Designing a minibinder for a Triticinae GDSL esterase/lipase

Target, a GDSL esterase/lipase from Triticinae (possibly one domain of it): MQDLYMMGARKIGIINVGLSGCIPMVRAHDATGACNDGTNELAAGFNGALESFLADLAPRLPGLACSLADGFAHRQALIADPQAQGFVNATSACCGSGRLGGEARCLPTSNLCGDRDGYVYWDWVHATQRAAEMAAEAFFHDPAQFTMPLTFKQLAEK

Starting binder: MYFIPILFYFQDGDLNILYIFFNVEDGTYKKFIEKFDAKKLDDDDIKDILSDAQYNRYDKLEEILQ

All structures here are computed, and every effect on binding is a judgment drawn from a predicted interface, not a measurement.

1. What happens when the binder takes F8->R + L18->W + Y55->H, in its first strand, second strand and helix respectively? The mutant is predicted to destabilize the complex severely relative to the reference, the best design so far and here the starting one. In the reference, F8 makes a backbone hydrogen bond with target G13 and rests against G13, F152 and L155. Binder L18 only grazes target L4, and binder Y55 lies on target A127, T128 and Q129. The mutant has no reliable bound structure. A charged arginine among nonpolar side chains could be costly, but the three mutations cannot be separated.

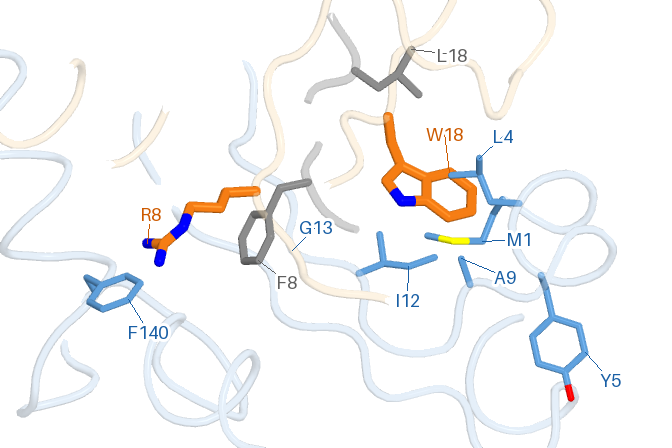
F8->R and L18->W laid onto the reference pose near target L4, I12 and G13, with old side chains gray, new ones orange and target residues blue. Here and below, any dashes link polar atoms that lie close in one sampled model; a bond that most other predictions lack is treated as absent in the text.

2. How does D43->E, in the binder's helix, fare? It is predicted to be neutral. D43 touches target F140 and forms a salt bridge with K153, while sitting near the like-charged E157. The longer glutamate keeps the bridge and leaves the other two, and binder L50 picks up F140. Either acid appears to serve, and the reference keeps aspartate.

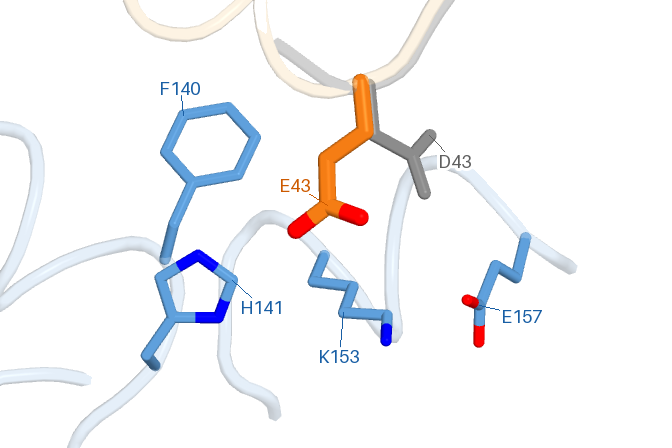
D43->E beside target F140, K153 and E157.

3. What does F8->Y do in the binder's first strand? The prediction shows no real change, so F8 stays. Tyrosine keeps the backbone bond to target G13 and the contact with F152, giving up L155 but adding a hydrogen bond to the backbone of F152. The site seems to accept a hydroxyl without rewarding it.

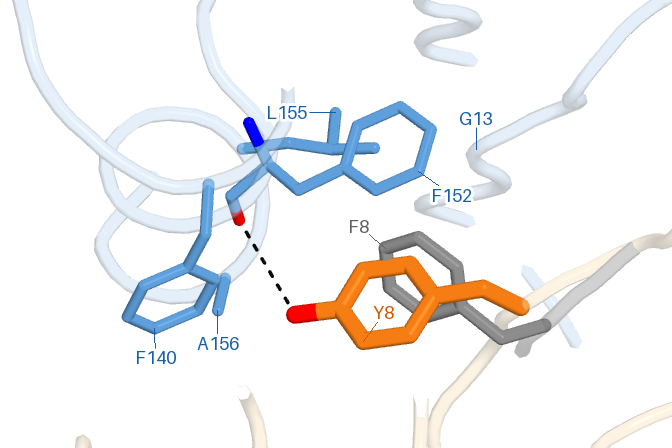
F8->Y among target G13, F152 and L155.

4. What follows from F3->T + S51->A + D59->E, one mutation in the first strand and two in the helix? The mutant comes out behind in the prediction and is dropped. Binder F3 fills a largely nonpolar patch of target V17, S20, L42, A43 and F46, of which threonine reaches only V17 and F46. Alanine at 51 touches target A132 and E133 but lacks the serine's hydrogen bond to the E133 backbone. Glutamate at 59 loses the aspartate's hydrogen bond to target H126. Any of these losses could contribute.

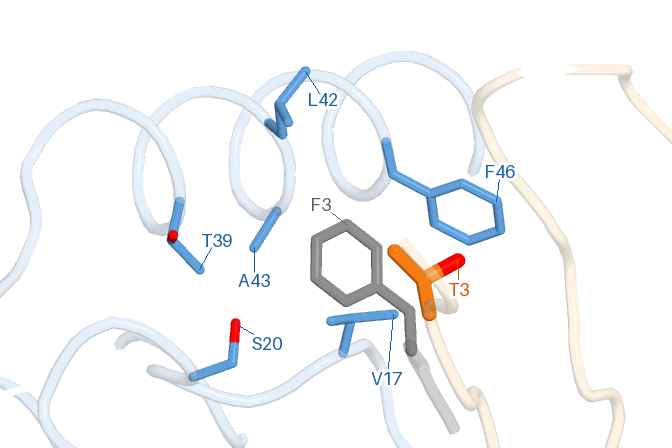
F3->T, from the triple mutant, against target V17, S20, L42, A43 and F46.

5. And F3->T alone? This too is a predicted loss, and the reference stands. Threonine now touches only target V17, probably because a small, partly polar side chain cannot cover the surface that the ring did. F3->T is thus enough to cause a setback, which leaves the effects of S51->A and D59->E unsettled.

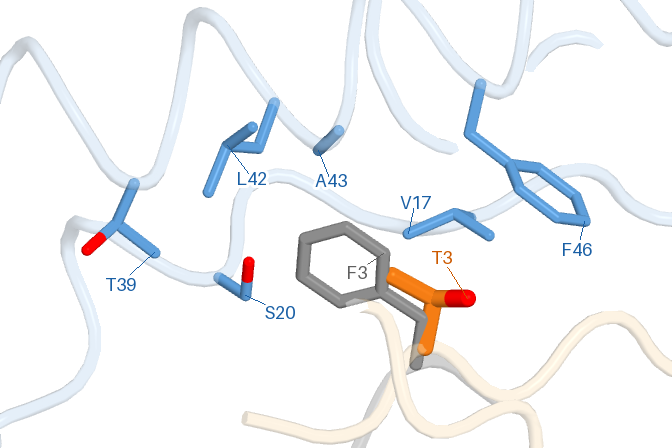
F3->T alone, facing target V17, L42, A43 and F46.

6. What is the effect of Y55->Q in the binder's helix? It is computed to be favorable and becomes the reference. Tyrosine lay across target A127, T128 and Q129, whereas glutamine touches A127 and A132 and hydrogen bonds to the A127 backbone. Nearby, binder Q54 gains a hydrogen bond to the backbone of target A132, and binder D59 adds a backbone bond with target H126. A slimmer side chain may let this part of the helix settle more closely.

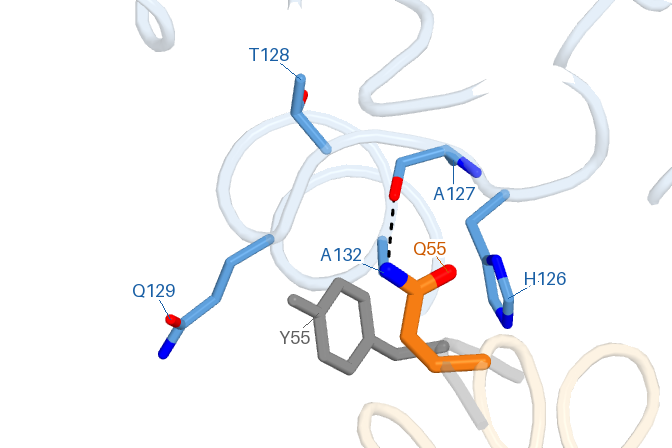
Y55->Q near target A127, T128, Q129 and A132.

7. How does Q55->L compare at the same position? The two are level in the prediction, and glutamine is kept. Leucine rests on target T128, Q129 and A132, but the bond to A127 disappears, as do the new bonds from binder Q54 and D59. Those bonds therefore look dispensable. Glutamine and leucine are both smaller than tyrosine and both reach A132, which may better explain the earlier gain.

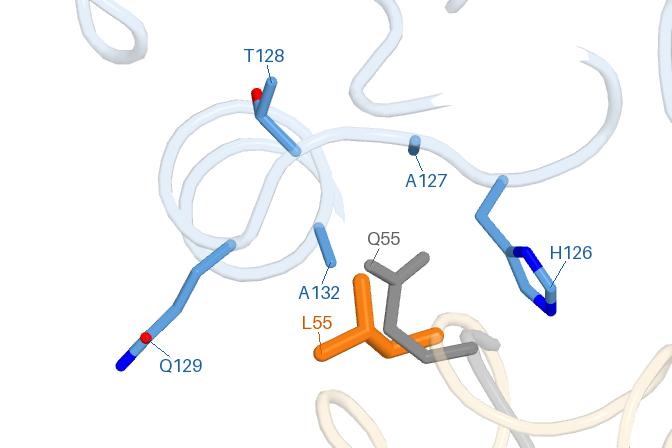
Q55->L near target A127, T128, Q129 and A132.

8. What comes of M1->S + L7->W + D43->W, at the binder's N-terminus, first strand and helix? The combination is predicted to be neutral and is not retained. Serine loses the methionine's contact with target T39. Tryptophan at 7 keeps the leucine's contact with target I14 and adds target M1 and I12. Tryptophan at 43 leans on target K153 but cannot form a salt bridge, while binder E62 gains one with target R105. Gains and losses may cancel, or each may be small.

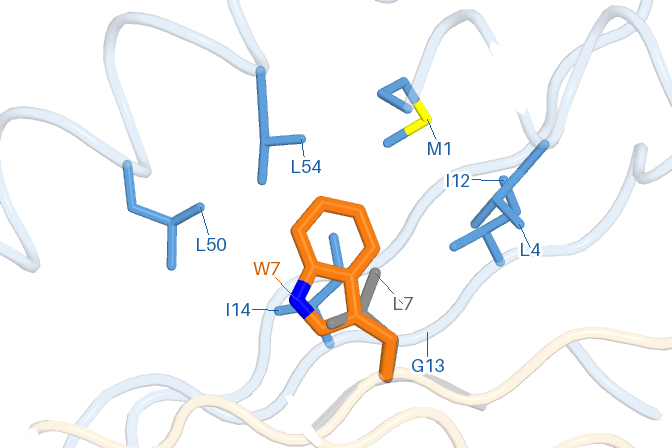
L7->W beside target M1, I12 and I14.

9. What does K47->M, in the binder's helix, do to the complex? It is predicted to be strongly deleterious and is discarded. The lysine lies along target A136 and F140 and pairs with the negative charge of E137. Methionine is similarly long but uncharged, and the mutant yields no dependable pose. Losing the salt bridge without gaining much surface in return is a possible cause, though there are no new contacts to check this against.

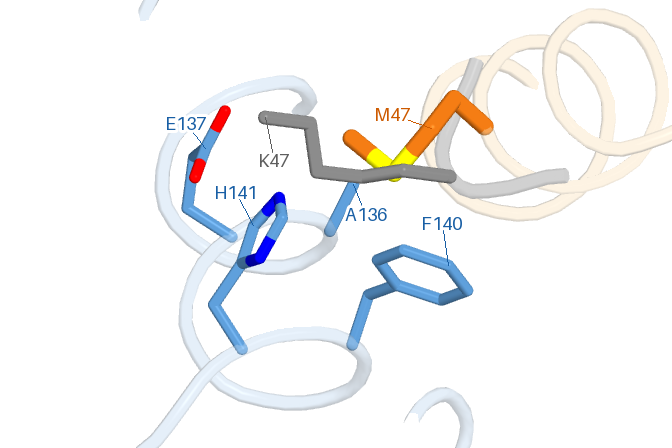
K47->M by target A136, E137, F140 and H141.

10. Where does Q54->I, further along the helix, leave the binder? It comes out ahead in the prediction and is the new reference. Glutamine touched target I15 and bonded to the A132 backbone. Isoleucine gives up that bond but nestles among I15, A132, A135, A136 and F139. All are nonpolar, so a branched hydrocarbon probably suits this pocket better than an amide does.

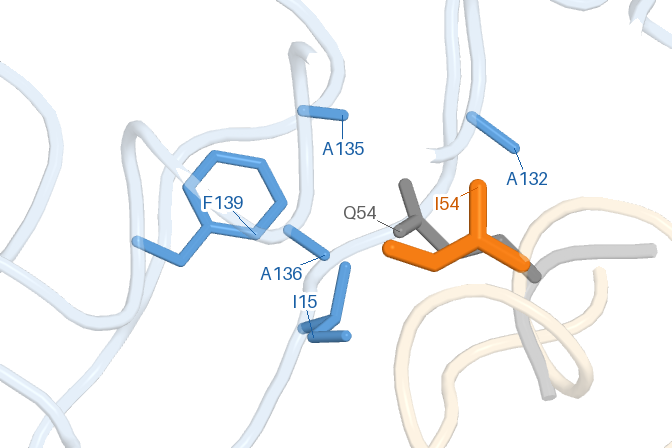
Q54->I among target I15, A132, A135, A136 and F139.

11. What about Q11->L, toward the end of the binder's first strand? This mutation is predicted to stabilize the complex and is carried forward. Glutamine touched target M7 and hydrogen bonded to its backbone, while leucine rests on both M7 and G8. The added nonpolar contact plausibly outweighs a hydrogen bond that water could supply just as well.

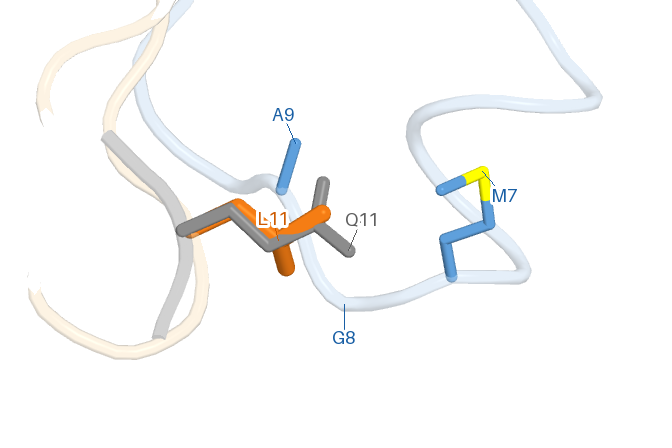
Q11->L next to target M7 and G8.

12. Does F22->G, in the binder's second strand, change anything? The computed result is about the same, and F22 remains. The ring touches target F46, and glycine makes no lasting contact with the target. That contact seems to contribute little, perhaps because binder F3 and P5 also cover F46.

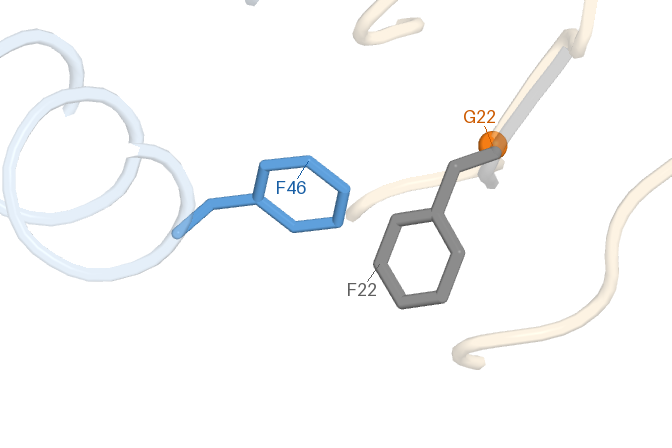
F22->G opposite target F46.

13. How does the binder respond to I6->A + F8->W + R57->H, two mutations in the first strand and one in the helix? The set is computed to be unfavorable and is left behind. Alanine keeps the backbone bond to target I15 but loses the isoleucine's packing against it. Tryptophan keeps the contacts of F8 and adds target A156, while histidine loses the arginine's faint contact with target N16. Poorer cover of I15 or crowding at position 8 could be responsible, but neither is tested alone.

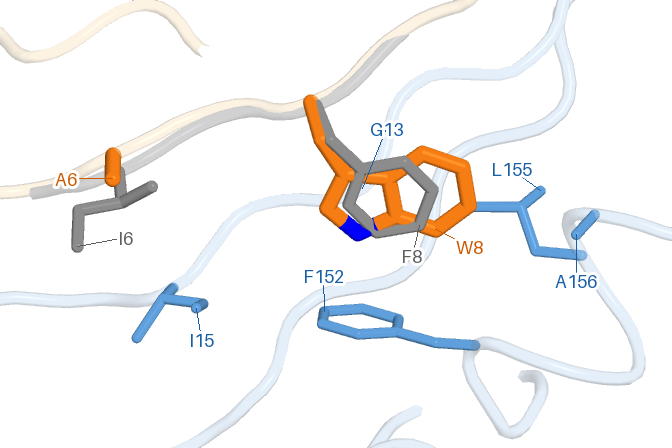
F8->W and I6->A near target G13, I15, F152, L155 and A156.

14. What results from F22->W in the second strand? It is predicted to destabilize the complex, so phenylalanine stays. Both rings touch only target F46, and the contacts do not explain the difference. Since glycine was tolerated, excess bulk is a reasonable guess.

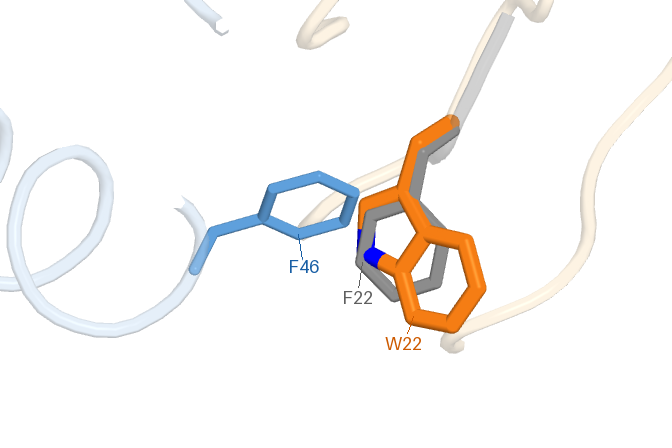
F22->W opposite target F46.

15. How does Y58->F, in the binder's helix, turn out? It is a tie in the prediction, leaving the reference unchanged. Phenylalanine lies on target V125 and H126 just as tyrosine does, which suggests that the hydroxyl adds little to the ring's packing.

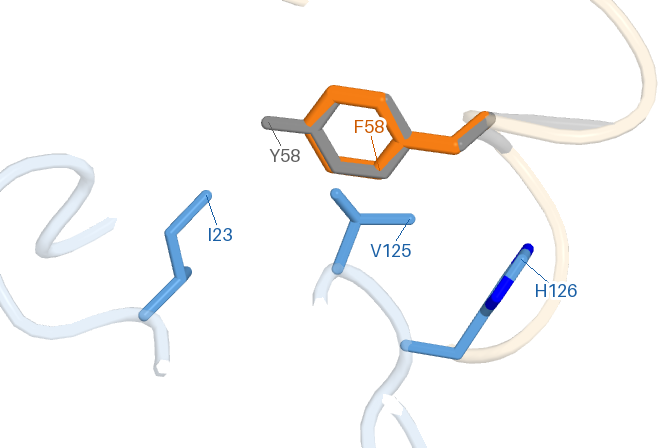
Y58->F by target I23, V125 and H126.

16. What do P5->I + F8->M + K47->F, in the first strand and helix, do together? They give a predicted gain, and all three enter the reference. Proline touched target V17 and F46, while isoleucine touches N16 and V17 and is generally better suited to a strand. Methionine at 8 keeps the backbone bond to target G13 and the contact with F152 but loses L155. Phenylalanine at 47 gives up the salt bridge and spreads over target E133, A136, E137, F140 and H141. The bridge is therefore not essential in this setting, and a broad ring may compensate where methionine at 47 did not. No single mutation can be credited, however.

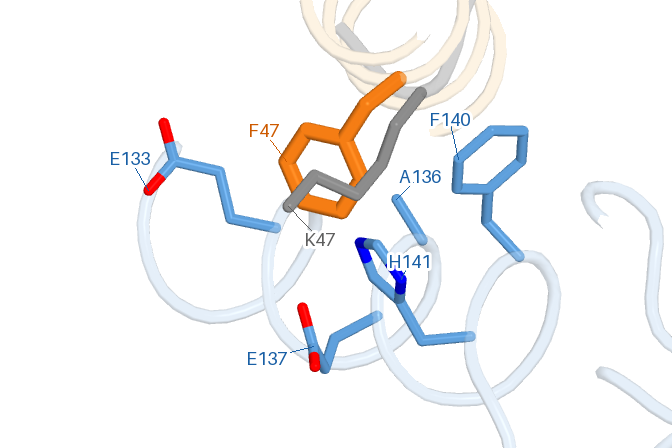
K47->F against target E133, A136, E137, F140 and H141.

17. What is the effect of F10->E in the binder's first strand? It is predicted to be neutral and is not adopted. Phenylalanine rests on target K11 and A156, whereas glutamate only brushes A9 and K11 and forms no salt bridge with the lysine. The ring's contacts appear to be peripheral.

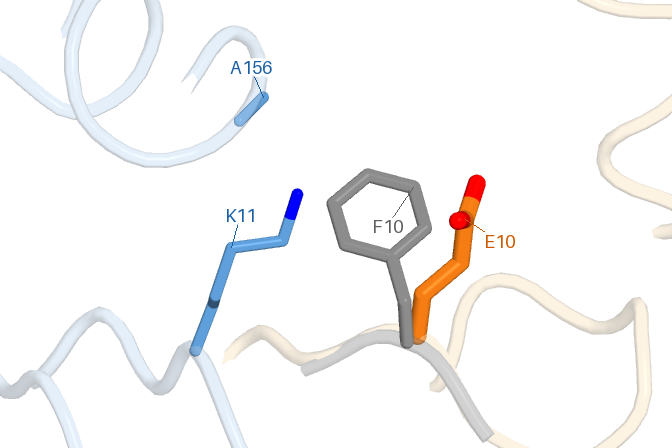
F10->E near target K11 and A156.

The best design overall is mutant 16, which carries P5->I + F8->M + Q11->L + K47->F + Q54->I + Y55->Q. It comes out far ahead of the starting binder in the prediction, with a confidently modelled interface.

Final binder: MYFIIILMYFLDGDLNILYIFFNVEDGTYKKFIEKFDAKKLDDDDIFDILSDAIQNRYDKLEEILQ

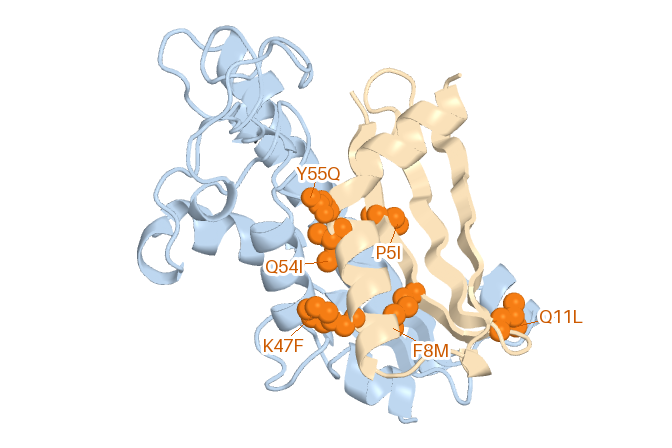
The final complex, with the target pale blue, the binder pale orange and side chains that differ from the start as orange spheres.

For this target, the predictions favor a binder strand that pairs with the backbone of target G13 and I15 through positions 8 and 6, alongside a helix presenting a largely nonpolar face. The clearest preferences are a large hydrophobic residue like phenylalanine at binder position 3 for the patch around target V17, L42 and F46, isoleucine at 54 for the pocket between target I15 and F139, and leucine at 11 against target M7. At 55, glutamine or leucine reaching target A132 is favored over tyrosine. Position 47, over target A136, E137 and F140, does well with lysine, or with phenylalanine in the company of isoleucine at 5 and methionine at 8. Binder positions 10 and 43 appear more forgiving, and either phenylalanine or tyrosine serves at 58.

The predictions argue against threonine at 3, methionine at 47 and tryptophan at 22. Arginine or tryptophan at 8 and alanine at 6 also deserve caution, though they were seen only in combinations. At 11 and 54, trading a side-chain hydrogen bond for broader nonpolar packing is predicted to pay off.